Researcher: The target is an archaeal histidine phosphatase family protein.

Target sequence: MWHLRTMVTRLVVMRHAESSLDYPGLSDHDRPLSAKGQHDAPRMAQALSDRGWIPELILVSSSRRTIETLEGISPVIDEARIEIRSEIYHAGLSSLSKQLGDLLEDGTTMIIGHNPGSEVLINHLTGLWEVMPAAAVALIEKNGEEWCLIEVLRPEELS

Starting binder sequence: QEIEDFLNNWILAIKNAPKEGQEEYRKERLKEFLEAAESIAEDPEEFEELKKRMEEAIKAIEAAQ

Folding the sequences together gives this model.
Amino acid sequence: MWHLRTMVTRLVVMRHAESSLDYPGLSDHDRPLSAKGQHDAPRMAQALSDRGWIPELILVSSSRRTIETLEGISPVIDEARIEIRSEIYHAGLSSLSKQLGDLLEDGTTMIIGHNPGSEVLINHLTGLWEVMPAAAVALIEKNGEEWCLIEVLRPEELS
Amino acid sequence: QEIEDFLNNWILAIKNAPKEGQEEYRKERLKEFLEAAESIAEDPEEFEELKKRMEEAIKAIEAAQ
């Protein structure tokens, strides 16, 4: 009886960690994380790991701040397959919804993107509007044909 | 088409501003919008058009509430 288990589709929506405003000559695409963002990213990854929501696939925007967020979580989440997708950079709902076609059917997929796309996607799936500060993660599980919001983790709310 | 999708996302965020701290939330979203619009606009004329459309949308949302 040891192999019978329910297949579960889990989605983690993450907004990139805080970016730096210290470099006014850089394009938006190339803005790096701030020191706070570098501090927050690994803390958010640890919170995910503590809850057993460890991604196996990560779809990440091409921008520097989303890639640096990924780098910050990688010491904790070190076995995920990574796919860099320029289509997620400042993506609207249509482009983000297309990414849902690539989620693991039985497993945890993370999308690392931007606001307001993160908040809009959560609302589209769950009917709930949740404020997503930098580095926030939303844990969403597919229950039948419904997407259920399980939890939103925010860096200011962690100890 | 991608521009309309982009703009509609920001408009939706403004509409869903929390009741408490709504003015501050909308100011922050507008600031973030302008930074993002600068990155996706092909030229200064397109940027100014995006800015104008967002400002008009905010006014319409505020007038309806």

Modeller: All structures and binding outcomes here are computer predictions, not measurements.

Researcher: Is the binder predicted to bind better with Asp5→Val?

Modeller: No, worse. In the binder's first helix, Asp5 hydrogen-bonds to the backbone of target Leu93 and Ser94 and packs against Gly92 and Ser94. Valine's side chain cannot make such bonds, which may be why no reliable binding arrangement emerges. Asp5 stays.

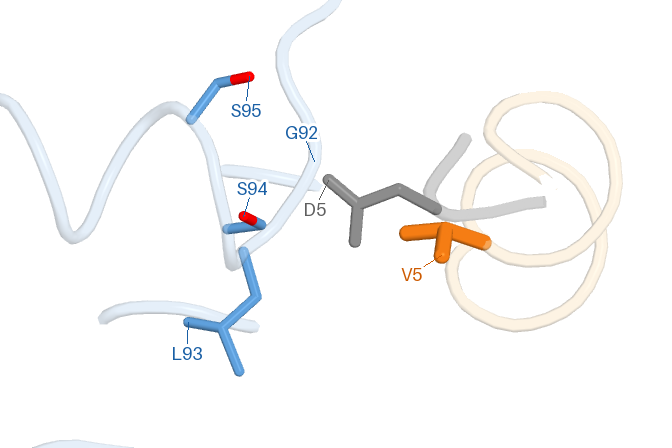
Asp5→Val beside target Gly92 to Ser95, with the old side chain gray, the new one orange and target residues blue. Each close-up shows one of several predicted models, with close polar atoms joined by dashes; the text counts only contacts that most of the models share.

Researcher: Evaluate the effect of Glu35→Leu on predicted affinity.

Modeller: It increases. In the binder's second helix, Glu35 forms a salt bridge with target Arg31, whereas leucine only grazes Leu21, Asp28 and Arg31. Removing a negative charge near Asp28 may help, but the contacts don't explain the gain. This becomes the best design so far.

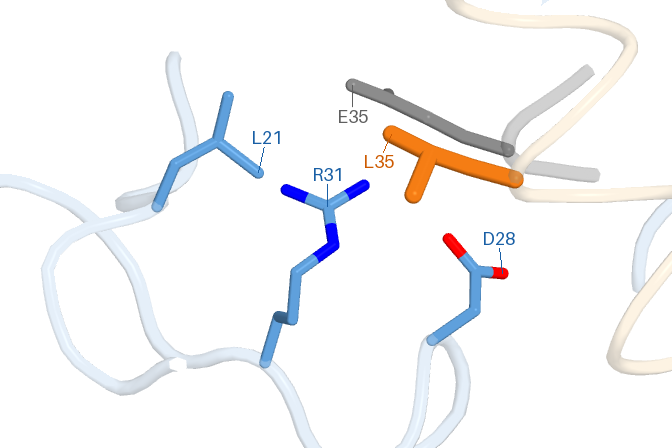
Glu35→Leu with target Leu21, Asp28 and Arg31.

Researcher: Would Leu12→Met/Asn16→Gln/Ile40→Leu give a firmer predicted hold?

Modeller: No, a weaker one. Binder Leu12 packs against target Val120 and Trp129, while methionine keeps only Val120. Gln16 still meets Trp129, and Leu40 gains contact with target Tyr89. Binder Arg29 also replaces Tyr25 as the partner of target Glu119. No single mutation can be blamed, and none is kept.

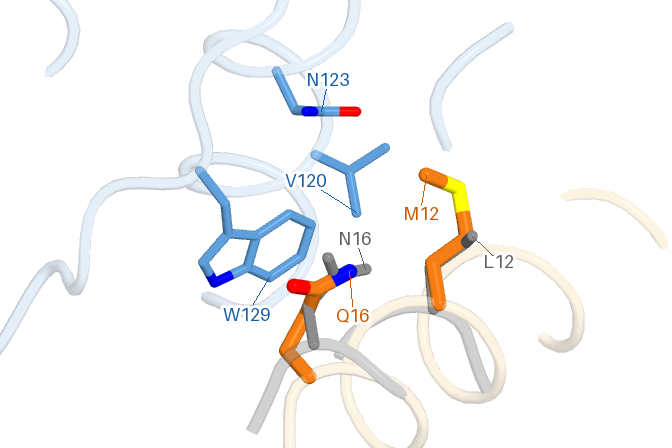
Leu12→Met and Asn16→Gln with target Val120, Asn123 and Trp129.

Researcher: Does Glu2→Lys/Asn9→Ala improve predicted binding?

Modeller: Yes, and both carry forward. Binder position 2 has no stable target contact either way. Asn9 hydrogen-bonds to the backbone of target Ala91 and Leu93, whereas alanine just brushes Gly92, Pro116 and Val120. Meanwhile, binder Asp5 gains backbone bonds to target Gly92 and Ser95. The smaller residue may let the helix settle more favorably, though Lys2 could contribute.

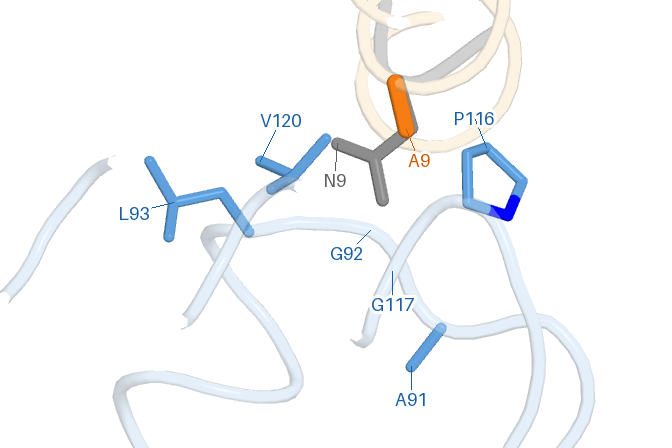
Asn9→Ala with target Ala91, Gly92, Leu93, Pro116 and Val120.

Researcher: What does Asp5→Glu/Tyr25→Trp do to computed affinity?

Modeller: It decreases. Glu5 still bonds to target Ser94 and Ser95 but loses the backbone bonds to Gly92 and Leu93, perhaps because it is too long. Trp25, in the second helix, keeps tyrosine's packing against target Val131 but not its hydrogen bond to Glu119. Either could matter, and both are dropped.

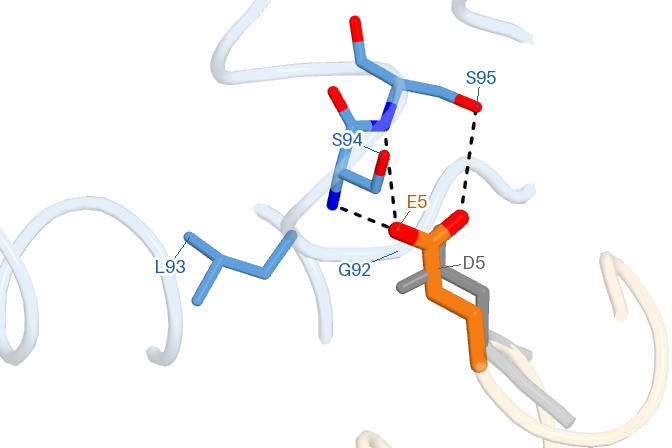
Asp5→Glu with target Gly92 to Ser95.

Researcher: With Ser39→Gly/Lys52→Arg/Glu62→Val, would the modelled binder hold on more firmly?

Modeller: Yes, more firmly. Binder Ser39 packs against target Asp28 and hydrogen-bonds to Tyr89. Glycine hardly reaches either, but neighboring Ile40 now packs against Tyr89, possibly using the freed room. Positions 52 and 62, in the third helix, make no lasting target contact before or after. The credit can't be divided, and all three join the best design so far.

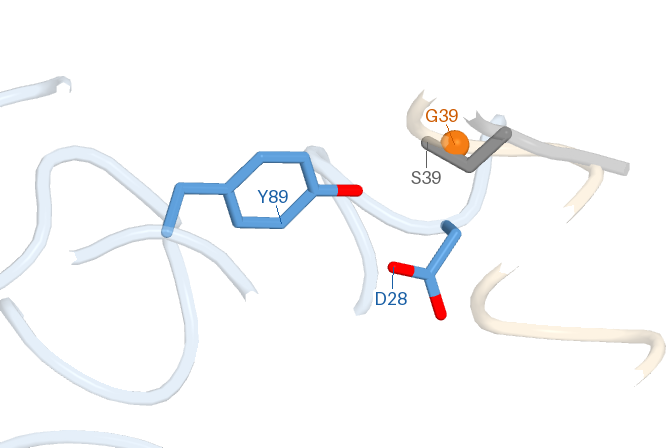
Ser39→Gly with target Asp28 and Tyr89.

Researcher: Is binding expected to be better with Phe6→Trp?

Modeller: No, worse. Both rings pack against target His90, but with tryptophan, binder Asp5 loses hydrogen bonds to target Gly92 and Ser95, and binder Ile40 leaves Tyr89. The larger ring probably disturbs the surrounding fit. Phe6 stays.

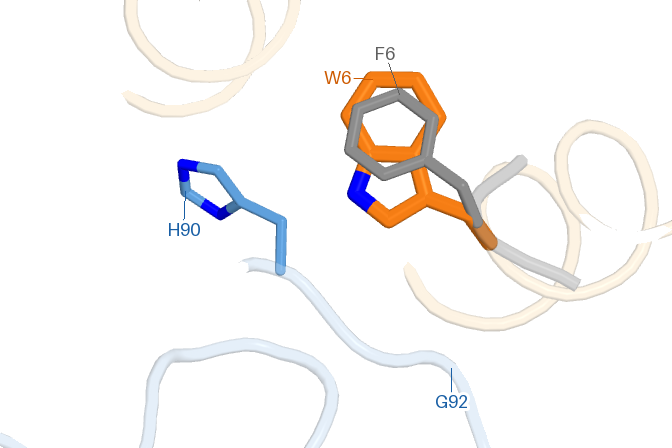
Phe6→Trp with target His90 and Gly92.

Researcher: Evaluate Pro44→Glu for its effect on predicted affinity.

Modeller: There is no discernible effect. Neither residue engages the target from this spot in the binder's third helix, so proline remains.

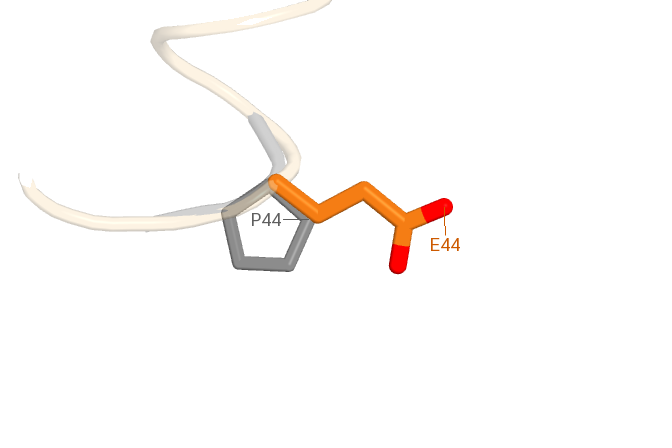
Pro44→Glu, with no target residue close enough to draw.

Researcher: Would Asp5→Thr tighten the predicted grip?

Modeller: No, it is far weaker. Aspartate hydrogen-bonds along the target backbone from Gly92 to Ser95, and to the Ser95 side chain. Threonine merely packs against Gly92. A short, branched residue with a hydroxyl apparently cannot stand in for the carboxylate, so it is discarded.

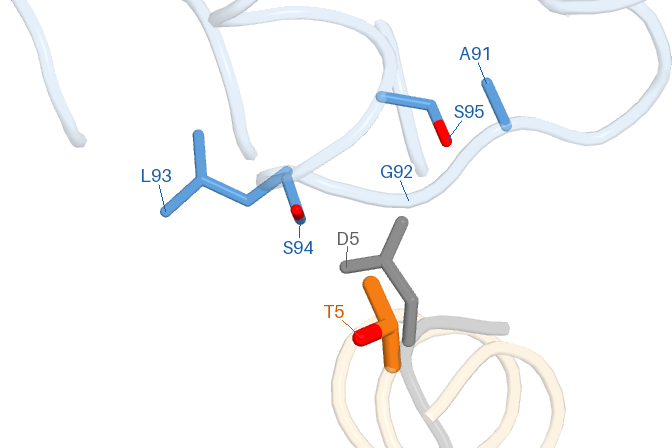
Asp5→Thr with target Ala91 to Ser95.

Researcher: Does the variant Ala9→Ser/Trp10→Tyr/Leu12→Ile bind better in the predictions?

Modeller: No, worse. Ser9 keeps alanine's light contacts and also grazes target Leu93. Tyr10 packs against target Pro116 as tryptophan does, while Ile12 keeps Val120 but loses Trp129. Serine and isoleucine also favor helices less than the residues they replace, but the cause isn't isolated. None carries forward.

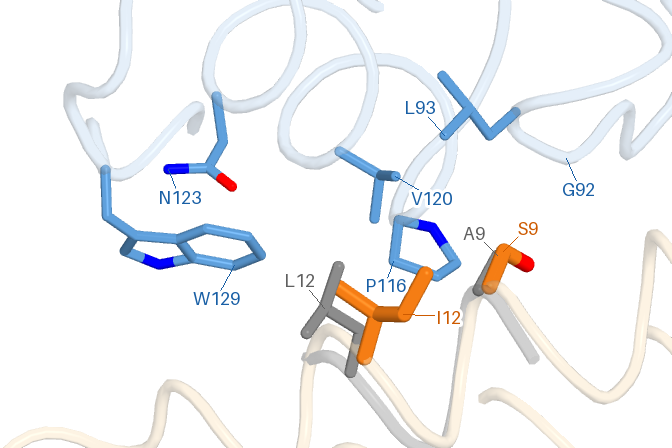
Leu12→Ile and Ala9→Ser with target Gly92, Pro116, Val120 and Trp129.

Researcher: How does Trp10→Tyr alone affect computed affinity?

Modeller: It falls sharply. Tyrosine still meets target Pro116, and binder Lys2 even gains a hydrogen bond to the backbone of target Tyr89, so the contacts don't account for the loss. Tryptophan's broader ring may cover the proline better or support the binder's own fold. Trp10 stays.

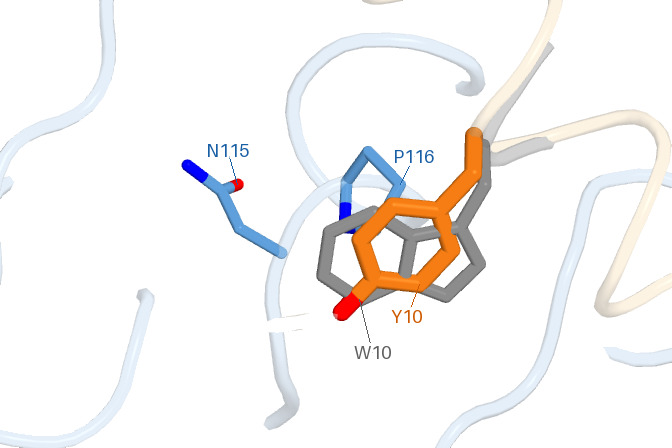
Trp10→Tyr with target Asn115 and Pro116.

Researcher: Would the binder be expected to hold more firmly with Phe6→Trp/Arg29→Gln/Leu35→Gln?

Modeller: No, less firmly. Gln35 packs against target Leu21, which leucine only skims, and binder position 29 has no stable contact either way. Trp6 keeps target His90, but binder Asp5 again loses bonds to Gly92 and Ser95. That echoes Phe6→Trp alone, making it the likely cause. The variant is set aside.

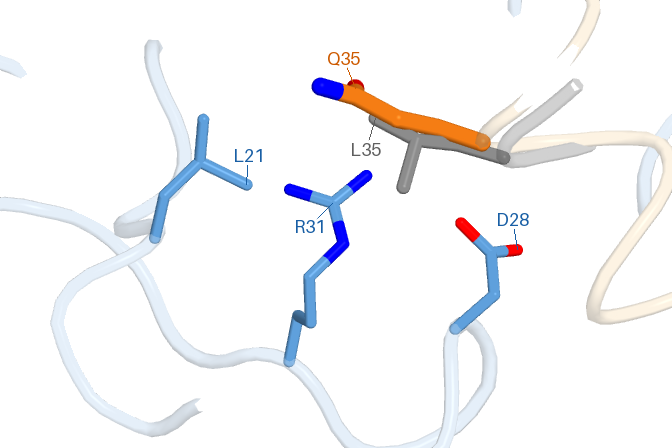
Leu35→Gln with target Leu21, Asp28 and Arg31.

Researcher: Is predicted binding better with Asp5→Asn?

Modeller: No, far worse. Asparagine still packs against target Gly92 and Ser94, but all of aspartate's hydrogen bonds disappear. As the two are nearly the same size, this points to the charge. The exposed backbone NH groups where a target helix begins are natural partners for a carboxylate. Asp5 is retained.

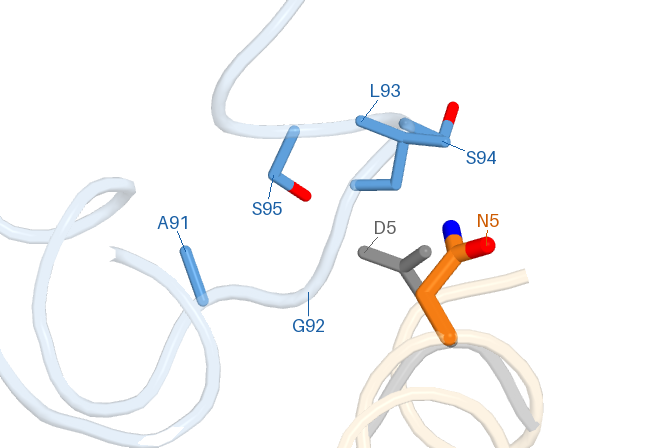
Asp5→Asn with target Ala91 to Ser95.

Researcher: Evaluate the effect of Ile40→Val on modelled affinity.

Modeller: Nothing discernible. At the end of the binder's second helix, isoleucine packs against target Tyr89 and His90, while the shorter valine keeps only His90. The Tyr89 contact seems dispensable, though Ile40 remains.

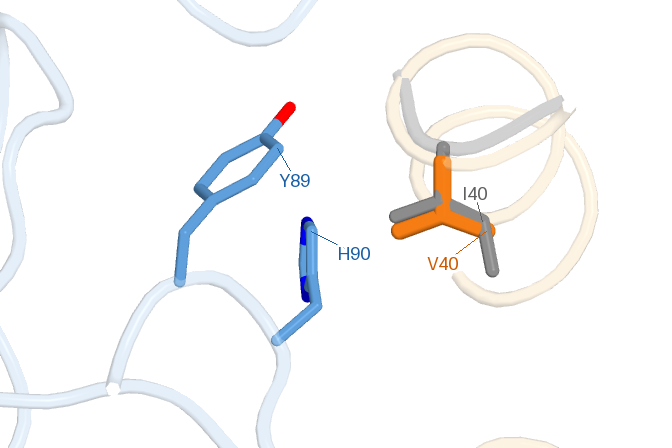
Ile40→Val with target Tyr89 and His90.

Researcher: Would Arg29→His make the predicted hold firmer?

Modeller: No, about as firm as before. In the best design so far, this second-helix arginine has no consistent target partner, and histidine finds none either. Arg29 is left in place.

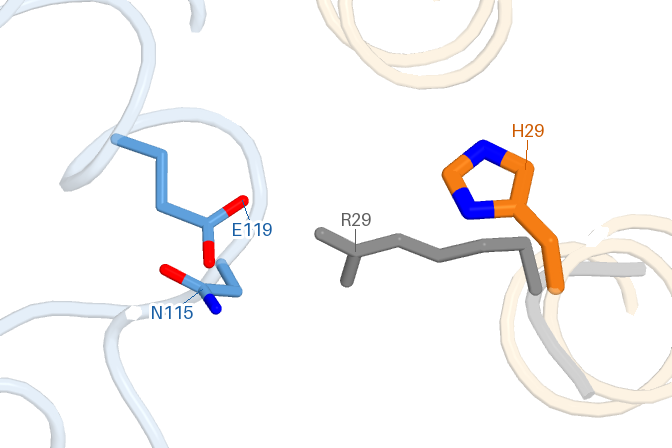
Arg29→His near target Asn115 and Glu119.

Researcher: Is the binder predicted to bind better with Phe6→Trp/Phe33→Tyr?

Modeller: No, far worse. Trp6 reaches beyond target His90 to Pro116, and Tyr33 meets Asn115 and Pro116 where phenylalanine has no regular contact. However, binder Trp10 and Ala13 both lose Pro116. The enlarged rings seem to displace better-placed residues, and neither is kept.

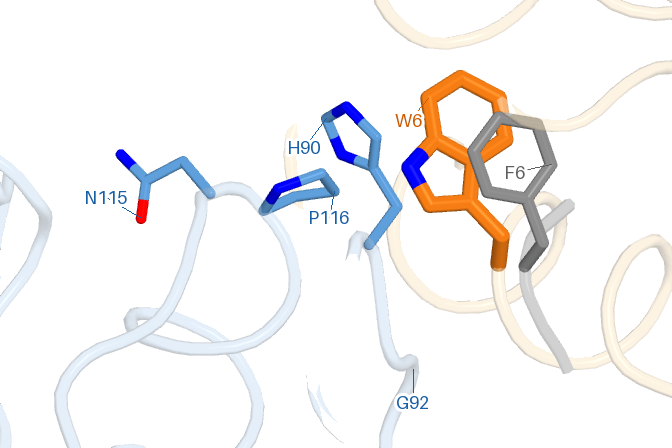
Phe6→Trp with target His90, Gly92, Asn115 and Pro116.

Researcher: What is the effect of Ala9→Leu/Glu38→Ser on predicted affinity?

Modeller: It drops steeply. Leu9 packs against target Gly92, Pro116, Gly117 and Val120, where alanine makes only light contact, yet binder Asp5 loses its backbone bonds to Gly92 and Leu93. Ser38 just grazes target Asp28, where glutamate has no stable contact. Leucine plausibly wedges the helix away, although its effect isn't isolated. Both are dropped.

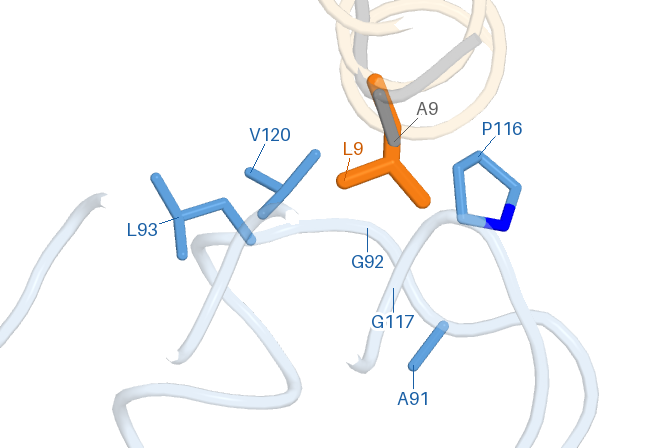
Ala9→Leu with target Gly92, Leu93, Pro116, Gly117 and Val120.

Researcher: With Phe6→Trp/Phe33→Tyr/Ala41→Gly, would the modelled hold be firmer?

Modeller: No, much less firm. Trp6 again spreads from target His90 onto Pro116, which binder Trp10 and Ala13 lose. This time Tyr33 makes no lasting target contact, and neither residue at binder loop position 41 does. Any flexibility from glycine fails to rescue the aromatic pair, so the variant is dropped.

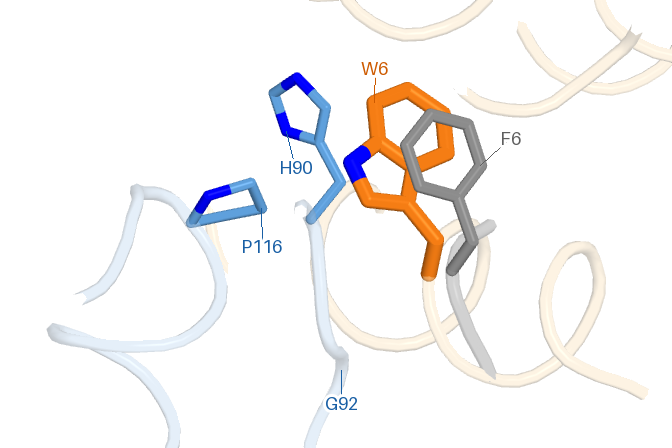
Phe6→Trp with target His90, Gly92 and Pro116.

Researcher: Does Asn16→Gln alone improve predicted binding?

Modeller: No, it is about the same, so Asn16 stays. Both amides pack against target Trp129. Binder Leu12 loses its own Trp129 contact without a clear penalty, suggesting that this loss alone doesn't explain the earlier position 12 variants.

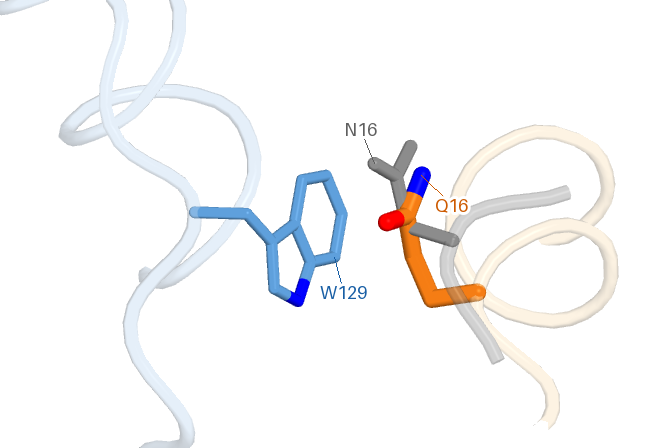
Asn16→Gln with target Trp129.

Researcher: Which design is best overall?

Modeller: The one carrying Glu2→Lys/Asn9→Ala/Glu35→Leu/Ser39→Gly/Lys52→Arg/Glu62→Val. It is predicted to bind far better than the start, with a confidently modelled interface.

Final binder sequence: QKIEDFLNAWILAIKNAPKEGQEEYRKERLKEFLLAAEGIAEDPEEFEELKRRMEEAIKAIVAAQ

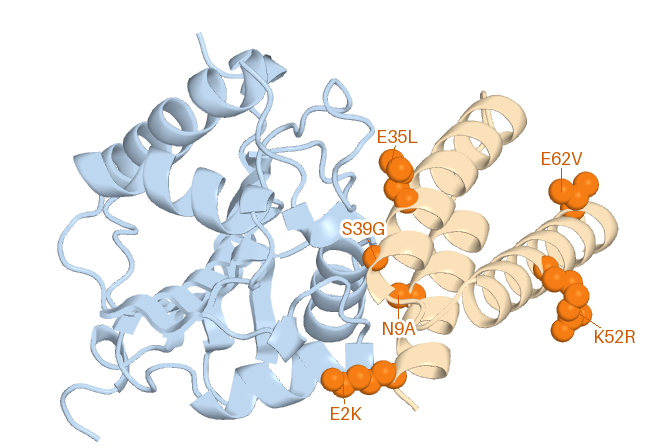
The final complex, with the target pale blue, the binder pale orange and side chains that differ from the start as orange spheres.

Researcher: What does this target want from a binder?

Modeller: Above all, the predictions favor aspartate at binder position 5, hydrogen-bonded to target Gly92 through Ser95. Every variant replacing it fares worse, even with asparagine. Along the same helix, they favor phenylalanine at 6 against target His90, a small alanine at 9, and tryptophan at 10 against Pro116. Binder Leu12, Ala13 and Asn16 cover the patch formed by target Pro116, Val120 and Trp129, with glutamine tolerated at 16.

On the binder's second helix, Ala36 and Ile40 rest against target His90, and valine serves about as well at 40. Leucine is favored over glutamate at 35, and glycine at 39 belongs to an improved combination.

The predictions argue against shrinking Trp10 to tyrosine and against extra bulk at 6, or probably at 9. Added contacts there come with lost Asp5 bonds or with Trp10 displaced from target Pro116, and those existing interactions appear to be worth more.